The target was ribosomal silencing factor RsfS from Bacteroidota.

Target sequence: MNKNEKITEKTKTAILEGIQKIKGKDITIIDLNTIHYTECGYFIICHGTSSTQVNSIARSVEETVKKETGEDAWHVEGMQNSIWVLLDFGEIVVHVFHQQARQFYNLEELWADAKFIKIDSEN

Starting nanobody (VHH), numbered sequentially along the chain: EVQLVESGGGLVQPGRSLTLSCAASGFTVSYALAGWYRQAPGKQRELVAAIISRGTNYADSVKGRFTISRDNAKNSIYLQMNSLRPEDTALYYCAALLFGSVGDYWGQGTQVTVSS

A model of the two together, with the target as the first chain:
């Protein structure tokens, strides 16, 4: 296992922890490595039930990744309205949706051919 | 004001290539969810290719023949269409979905006709 794969797994774990701390819902990992046309390895998608929760999830992800890996996001988009927040960590791109926006835009449908991993949120 | 302007459509013979261009203004294309859609006469509009950040995906019917790409310096999105078939004949639309927006943005479309 090379250094990049080990860092990616550590970052993935930190992202999941950050989402779970704020009770982010329906956490789904889209494994893009099964698709030969992609430039990043993973999307991680979740939602909150309010703009306040979406903002809190996104901040928790940033803080947890920084704490656990020392890395800042390469780019963050959408925080002002917190309807759809994107956090780019390079190999992993995190999408935090307001519940209604997730259902409306249905990002998962666009990558329906990828491998989906659902994270149990029975906390 | 957000605008998307497609170009590069035309009439081509089967087996040839075309490159479609989509020039964006009023937003930075590098972080938008963007894509190409097409609508043939009498058919529903269908996704051809999508890109968000560094993730891409394609309709099964175009995999291996079409490539979506992004040029951030020109604020543009491209669709390279190789090995064109009569079935690819359609009106092609560029579309973008902006973070924090409640709606989609669409170009006017560019016609691609593959005549055999």
């Amino acid at each position: 296992m090379n250094k990049n794969e080990k860092i990616t797994e550590k970052t993935k774990t930190a992202i999941l922890e950050g989402i779970q701390k704020i009770k982010g819902k329906d956490i789904t990992i889209i494994d893009l490595n099964t698709i030969h046309y992609t430039e990043c390895g993973y999307f991680i998608i979740c939602h909150g039930t309010s703009s306040t929760q979406v903002n809190s999830i996104a901040r928790s992800v940033e803080e947890t990744v920084k704490k656990e890996t020392g890395e800042d996001a390469w780019h963050v988009e959408g925080m002002q309205n917190s309807i759809w927040v994107l956090l780019d960590f390079g190999e992993i791109v995190v999408h935090v949706f307001h519940q209604q926006a997730r259902q409306f835009y249905n990002l998962e449908e666009l990558w329906a051919d990828a491998k989906f991993i659902k994270i149990d949120s029975e906390n | 004001e957000v605008q998307l302007v497609e170009s590069g459509g035309g009439l081509v013979q089967p087996g040839r290539s075309l490159t479609l261009s989509c020039a964006a203004s009023g937003f930075t294309v590098s972080y938008a969810l963007a894509g190409w859609y097409r609508q043939a006469p009498g058919k529903q509009r269908e996704l051809v290719a999508a890109i968000i950040s560094r993730g891409t995906n394609y309709a099964d019917s175009v995999k291996g023949r079409f490539t979506i790409s992004r040029d951030n310096a020109k604020n543009s999105i491209y669709l390279q269409m190789n090995s064109l078939r009569p079935e690819d004949t359609a009106l092609y639309y560029c579309a973008a979905l902006l973070f924090g927006s409640v709606g989609d943005y669409w170009g006017q479309g560019t016609q691609v006709t593959v005549s055999s």

None of these binders was made or assayed; all structures and binding effects are predictions.

## Design 1: Asn57→Thr/Phe99→Leu

The substitutions Asn57→Thr in CDR2 and Phe99→Leu in CDR3 together ranked better than the starting nanobody. Thr57 kept the hydrogen bond to the target's Leu110 backbone and the contact with Trp111, and it also rested against Leu110, a nonpolar neighbor suited to threonine's methyl group. Leu99 met the same target residues as phenylalanine had (Glu77, Trp84 and Leu86), so the ring appeared dispensable. Neither substitution could be credited alone, and both passed into the new parent, the best design so far.

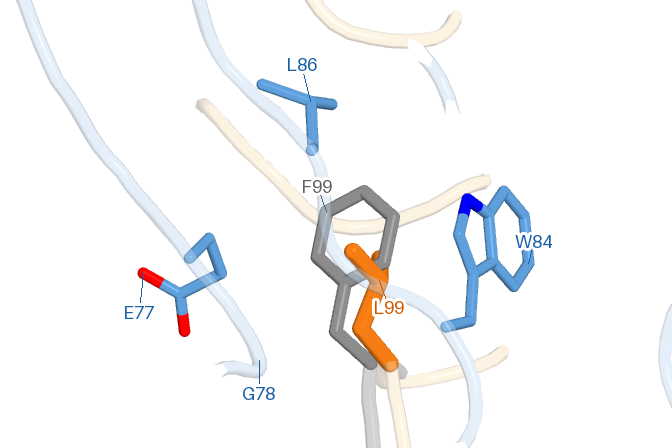
Phe99→Leu, with the old side chain in gray, the new one in orange, and target residues Glu77, Gly78, Trp84 and Leu86 in blue. Each close-up shows one of several predicted models, with close polar atoms joined by dashes; some don't hold up in repeat predictions, and the text doesn't count them.

## Design 2: Arg54→Lys

Predicted affinity fell with Arg54→Lys in CDR2, and the parent was kept. Arginine had formed a salt bridge with the target's Asp88, hydrogen-bonded to the Gly90 backbone, and lain against Glu39, Cys40, Trp74 and Gly90. Lysine retained only the Glu39 and Cys40 contacts. Positive charge alone was evidently insufficient, probably because arginine's flat guanidinium group reaches farther and can bridge partners more readily than lysine's amine.

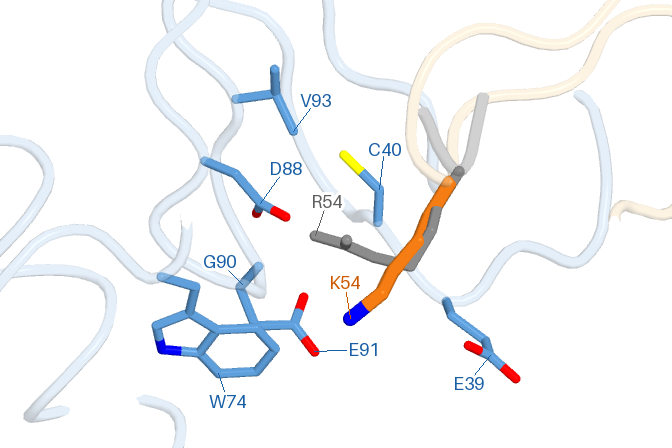
Arg54→Lys beside the target's Glu39, Cys40, Trp74, Asp88 and Gly90.

## Design 3: Tyr31→Thr/Arg54→Asn

Combining Tyr31→Thr in CDR1 with Arg54→Asn gave a design that ranked worse than the parent. Thr31 still touched the target's His75 and Glu77, but lacked tyrosine's contact with Leu86 and its hydrogen bond to Asp88. Asn54 made backbone hydrogen bonds along the target's Thr38–Cys40 loop while giving up Trp74, Gly90 and the Asp88 salt bridge. Both shorter side chains had thus let go of Asp88, a plausible cause of the decline.

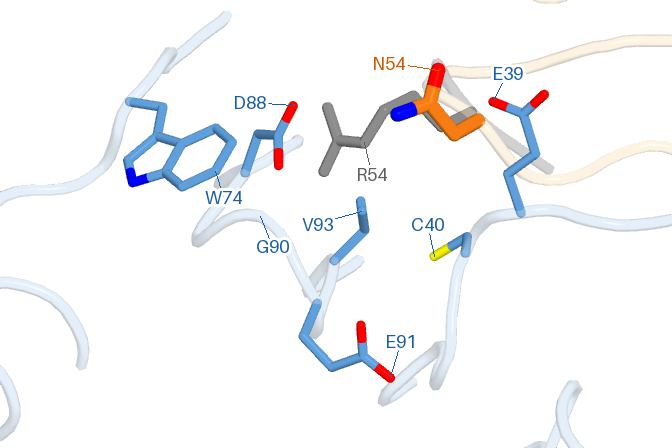
Arg54→Asn with target residues Glu39, Cys40, Trp74, Asp88 and Gly90.

## Design 4: Gly55→Ala

Gly55→Ala in CDR2 came out far ahead in the prediction. Glycine had only grazed the target's Cys40, Phe43 and Trp111, whereas alanine settled against Phe43 and Trp111. Its methyl group probably filled a small hydrophobic gap beside these aromatic residues, and it may also have made the loop less flexible. This design became the parent.

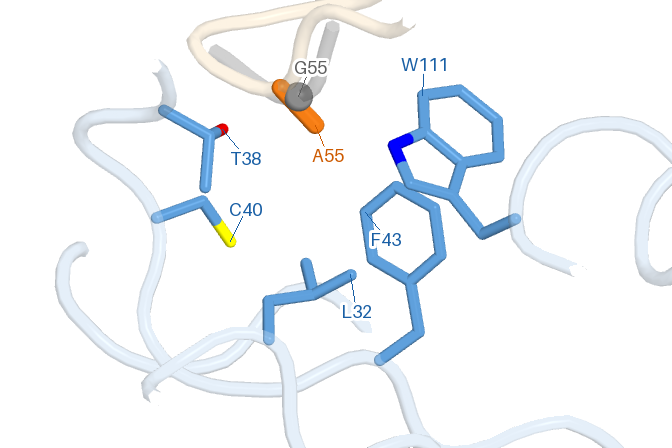
Gly55→Ala among the target's Leu32, Thr38, Cys40, Phe43 and Trp111.

## Design 5: Gly100→Ala

The same exchange in CDR3, Gly100→Ala, left predicted affinity about level and was not adopted. Either residue hydrogen-bonded through its backbone to the target's Asn81. The added methyl group found no new partner here, which may explain the contrast with position 55.

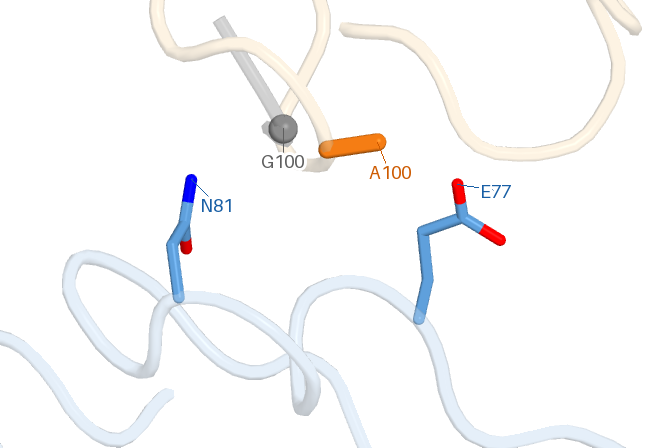
Gly100→Ala near the target's Glu77 and Asn81.

## Design 6: Ser30→Glu

With Ser30→Glu in CDR1, the ranking was essentially unchanged, and serine stayed. Neither residue made lasting contact with the target, so the new negative charge had no evident partner to attract or repel.

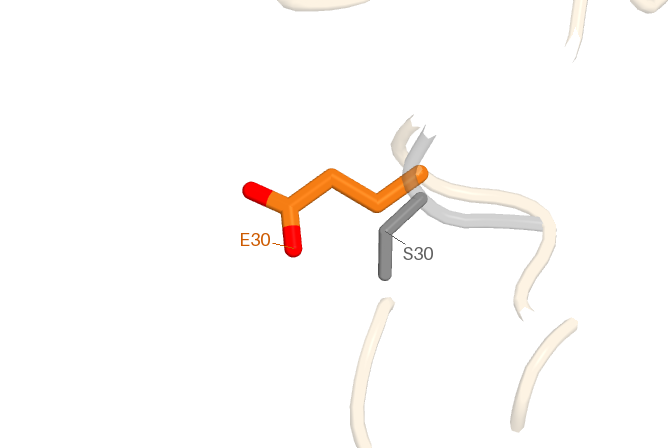
Ser30→Glu, with no target residue near enough to be drawn.

## Design 7: Arg54→Met/Tyr58→Trp

The CDR2 pair Arg54→Met/Tyr58→Trp was predicted to diminish binding greatly. Methionine, long but uncharged, touched the target's Glu39 and Cys40 without reproducing arginine's salt bridge or hydrogen bonds. Trp58 leaned on the target's His36 instead of Tyr37, and the binder's Thr56 lost its backbone hydrogen bond to target Thr38. Losing arginine's polar network probably contributed, as in design 2, though the tryptophan's share could not be separated. Both substitutions were dropped.

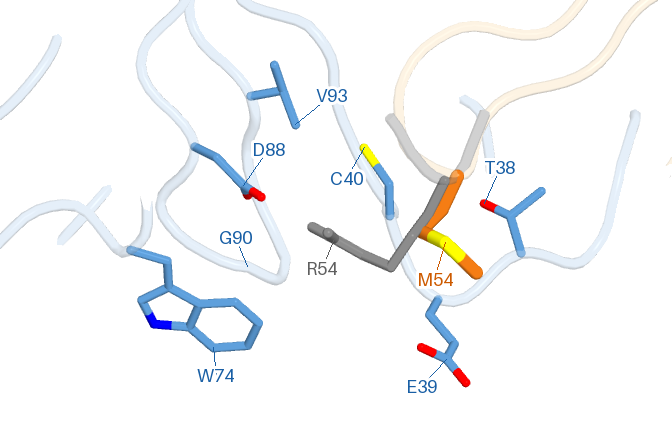
Arg54→Met alongside target residues Thr38, Glu39, Cys40, Trp74, Asp88 and Gly90.

## Design 8: Leu33→Val/Thr56→Leu

Leu33→Val in CDR1, together with Thr56→Leu in CDR2, came out behind the parent in the prediction. The shorter Val33 reached the target's Trp84 but no longer Leu110. Leu56 kept its backbone hydrogen bonds but, having no hydroxyl, traded the bond to the target's Tyr37 backbone for a nonpolar contact with that residue. The binder's Ile52 and Ser53 gained contacts, while its Tyr31 lost those with target Glu77, Leu86 and Asp88. The gains apparently did not cover the losses.

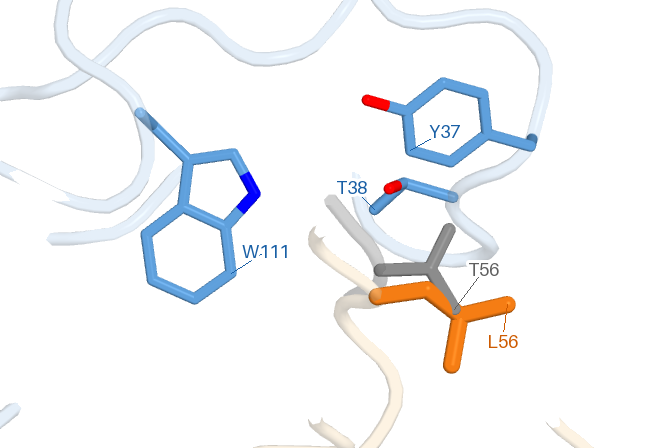
Thr56→Leu next to the target's Tyr37, Thr38 and Trp111.

## Design 9: Tyr31→Arg/Thr56→Asn

Under Tyr31→Arg/Thr56→Asn, predicted affinity fell sharply, so the parent stood. Arg31 gained a salt bridge with the target's Glu77 but gave up Leu86 and Asp88. Asn56 preserved hydrogen bonds to target Tyr37 and Trp111 while losing the one to Thr38, and the binder's Leu97 parted from target Trp84. A new charge pair seemed poor compensation, perhaps because charged groups pay a high price for shedding water.

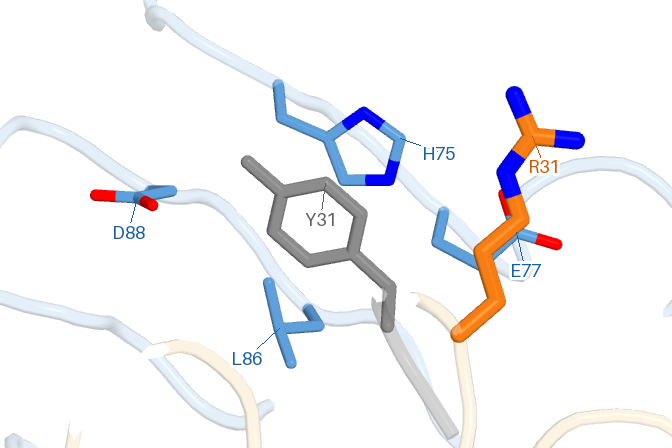
Tyr31→Arg with the target's His75, Glu77, Leu86 and Asp88.

## Design 10: Tyr31→His/Ala55→Tyr

Tyr31→His/Ala55→Tyr ranked far worse and was discarded. The prediction could not place this binder reliably, so there were no new contacts to explain the result. Tyrosine may have been too large for the space alanine occupied by the target's Phe43 and Trp111, and histidine may have been too short to replace Tyr31, but both ideas remained conjecture.

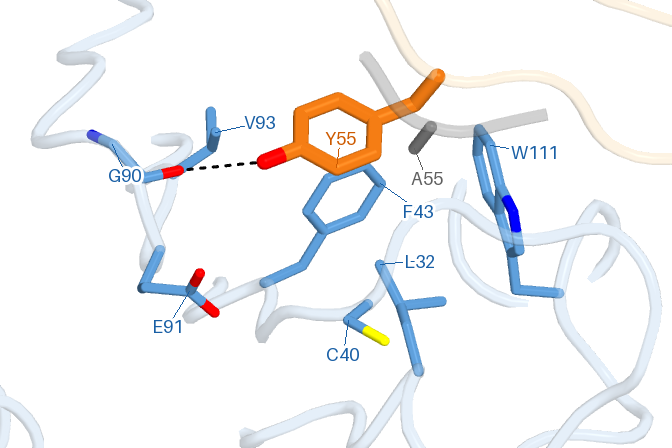
Ala55→Tyr amid target residues including Leu32, Cys40, Phe43, Val93 and Trp111.

## Design 11: Tyr31→Thr/Thr57→Val

The prediction put Tyr31→Thr/Thr57→Val far behind the parent. Of tyrosine's target partners, Thr31 kept only Glu77. Valine resembles threonine in shape but lacks the hydroxyl, and Val57 lost both the hydrogen bond and the side-on contact with target Leu110, retaining Trp111. New contacts arose at the binder's Gly64, Leu98 and Val102, but its Leu33 and Leu97 left target Trp84, and its Lys63 lost a salt bridge to target Asp113. Removing polar anchors at both sites may have shifted the whole binder.

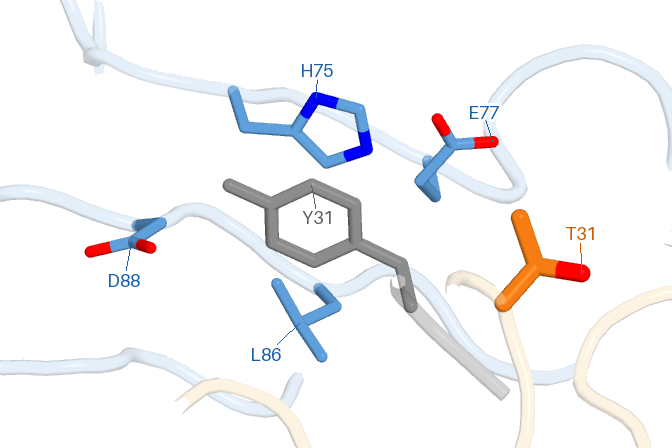
Tyr31→Thr beside target residues His75, Glu77, Leu86 and Asp88.

## Design 12: Leu33→Tyr/Arg54→Tyr

Leu33→Tyr/Arg54→Tyr brought a steep fall in predicted affinity and was not retained. Tyr33 touched the target's Trp84 and Leu110, just as leucine had. Tyr54 reached target Trp74 and hydrogen-bonded to Asp88, but the salt bridge and the bonds to Glu39 and Gly90 were gone. A neutral ring was probably a poor stand-in for arginine, although extra bulk at position 33 could also have mattered.

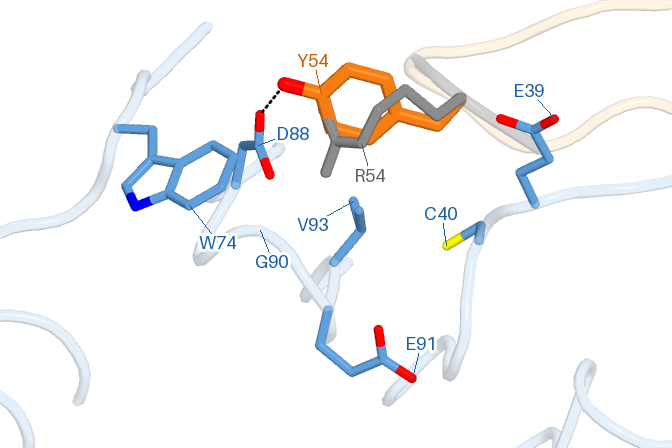
Arg54→Tyr near the target's Glu39, Cys40, Trp74, Asp88 and Gly90.

## Design 13: Tyr58→Leu

Tyr58→Leu ranked about even with the parent, which remained in place. Leucine lay against the target's Tyr37 as tyrosine had, suggesting that this contact needed neither an aromatic ring nor a hydroxyl from the binder.

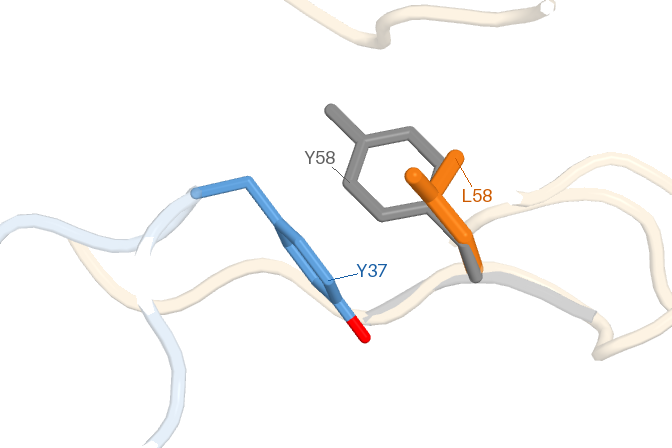
Tyr58→Leu and the target's Tyr37.

## Design 14: Tyr58→Ser/Ser101→Thr

Predicted affinity held roughly steady when Tyr58→Ser was paired with Ser101→Thr in CDR3, and neither was carried forward. Ser58 lost the contact with target Tyr37. Ser101 had only brushed the target's Asn81 and Tyr105, and threonine merely brushed Asn81. Along with design 13, this suggested that the side chain at 58 contributed little, despite touching the target in the parent.

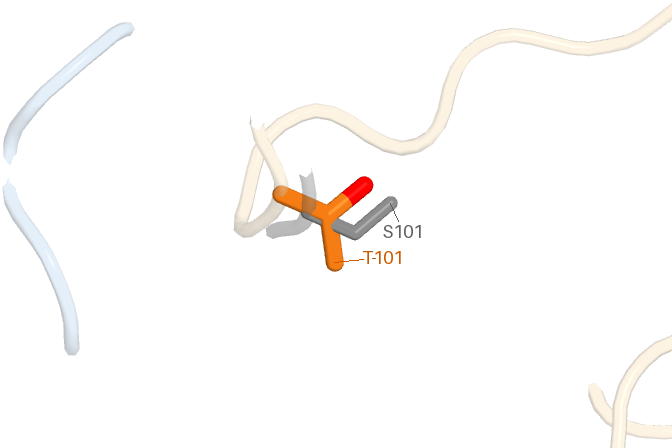
Ser101→Thr, with no target residue within drawing distance.

## Design 15: Gly103→Asn

Gly103→Asn in CDR3 made no appreciable difference to the ranking, so glycine was kept. Its faint contact with the target's Tyr105 disappeared, while the binder's neighboring Val102 gained a backbone hydrogen bond to that residue. The asparagine itself found no steady partner.

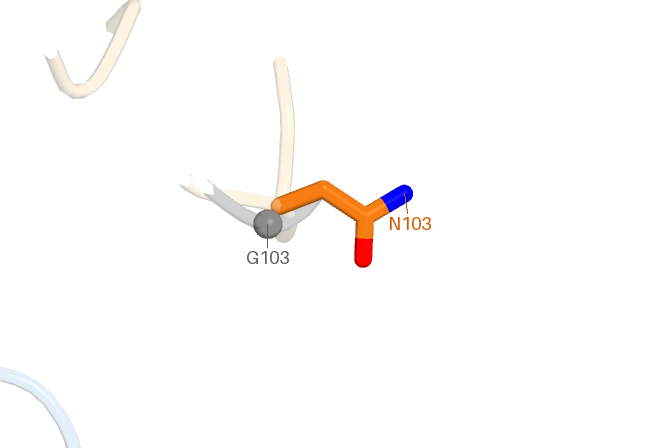
Gly103→Asn, with no target residue close enough to appear.

## Design 16: Leu99→Ile

Leu99→Ile came out about level in the prediction and did not displace the parent. Both isomers sat against the target's Glu77, Trp84 and Leu86. This patch seemed to accept a sizable hydrophobic side chain regardless of where it branched.

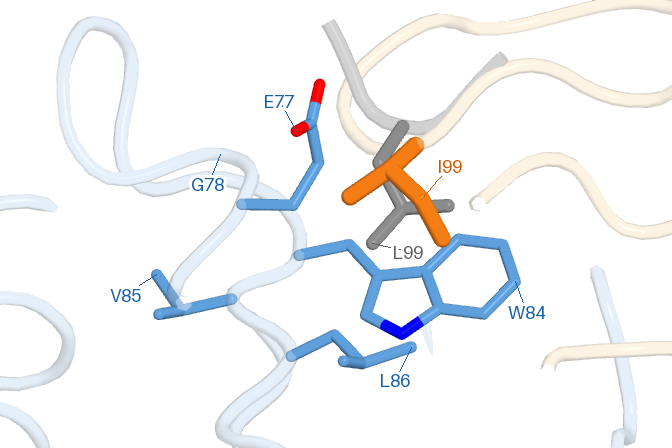
Leu99→Ile with target residues Glu77, Gly78, Trp84, Val85 and Leu86.

## Design 17: Ser53→Val

Ser53→Val in CDR2 was predicted to boost binding and was kept. Serine had scarcely reached the target's Asp88 and Val93, whereas valine nestled against Leu86 and Val93. Replacing a small polar side chain with a branched nonpolar one probably covered these hydrophobic strand residues more fully.

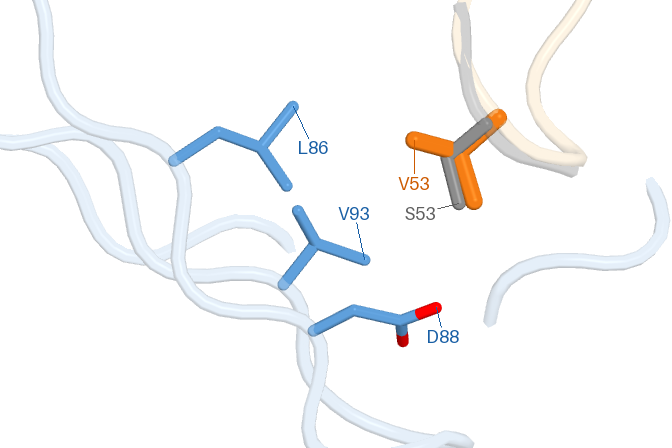
Ser53→Val beside the target's Leu86, Asp88 and Val93.

## What the predictions favor

Design 17 was the best overall. Carrying Ser53→Val/Gly55→Ala/Asn57→Thr/Phe99→Leu, it ranked far better than the starting nanobody and had a confidently predicted interface.

Final sequence: EVQLVESGGGLVQPGRSLTLSCAASGFTVSYALAGWYRQAPGKQRELVAAIIVRATTYADSVKGRFTISRDNAKNSIYLQMNSLRPEDTALYYCAALLLGSVGDYWGQGTQVTVSS

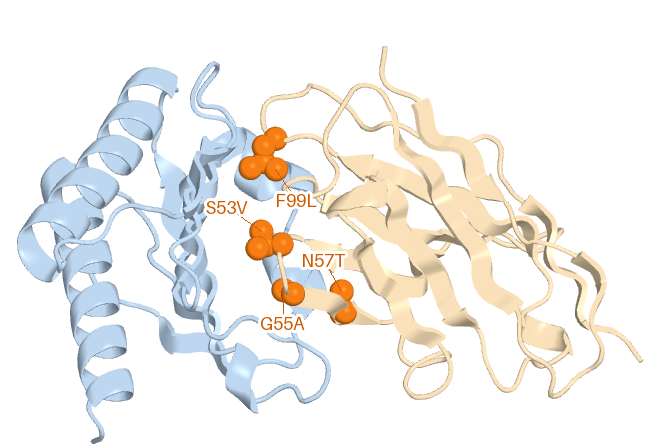
The final complex, with the target in pale blue, the binder in pale orange, and side chains that differ from the start as orange spheres.

The predictions favored modestly sized nonpolar side chains over the target's hydrophobic surface of Phe43, Trp84, Leu86, Val93, Leu110 and Trp111. The binder's Leu33, Ile52, Val53, Ala55, Leu97 and Leu99 covered this area, with isoleucine serving about equally well at 99. Both gains traceable to single substitutions, Ala55 and Val53, added a little bulk where a small residue had almost reached hydrophobic partners.

They also favored keeping the surrounding polar contacts: the binder's Arg54 with target Asp88 and the Gly90 backbone, Tyr31 with target Asp88, and Thr56 and Thr57 with the target backbone at Tyr37 and Leu110. Every design that replaced one of these residues ranked worse, although only Arg54 was changed in isolation. Substitutions at binder positions 30, 100, 101 and 103, and smaller side chains at 58, offered little. On these predictions, the changes to avoid are replacing Arg54, even with lysine, giving up Tyr31 or the two threonines, and probably putting a bulky ring at position 55.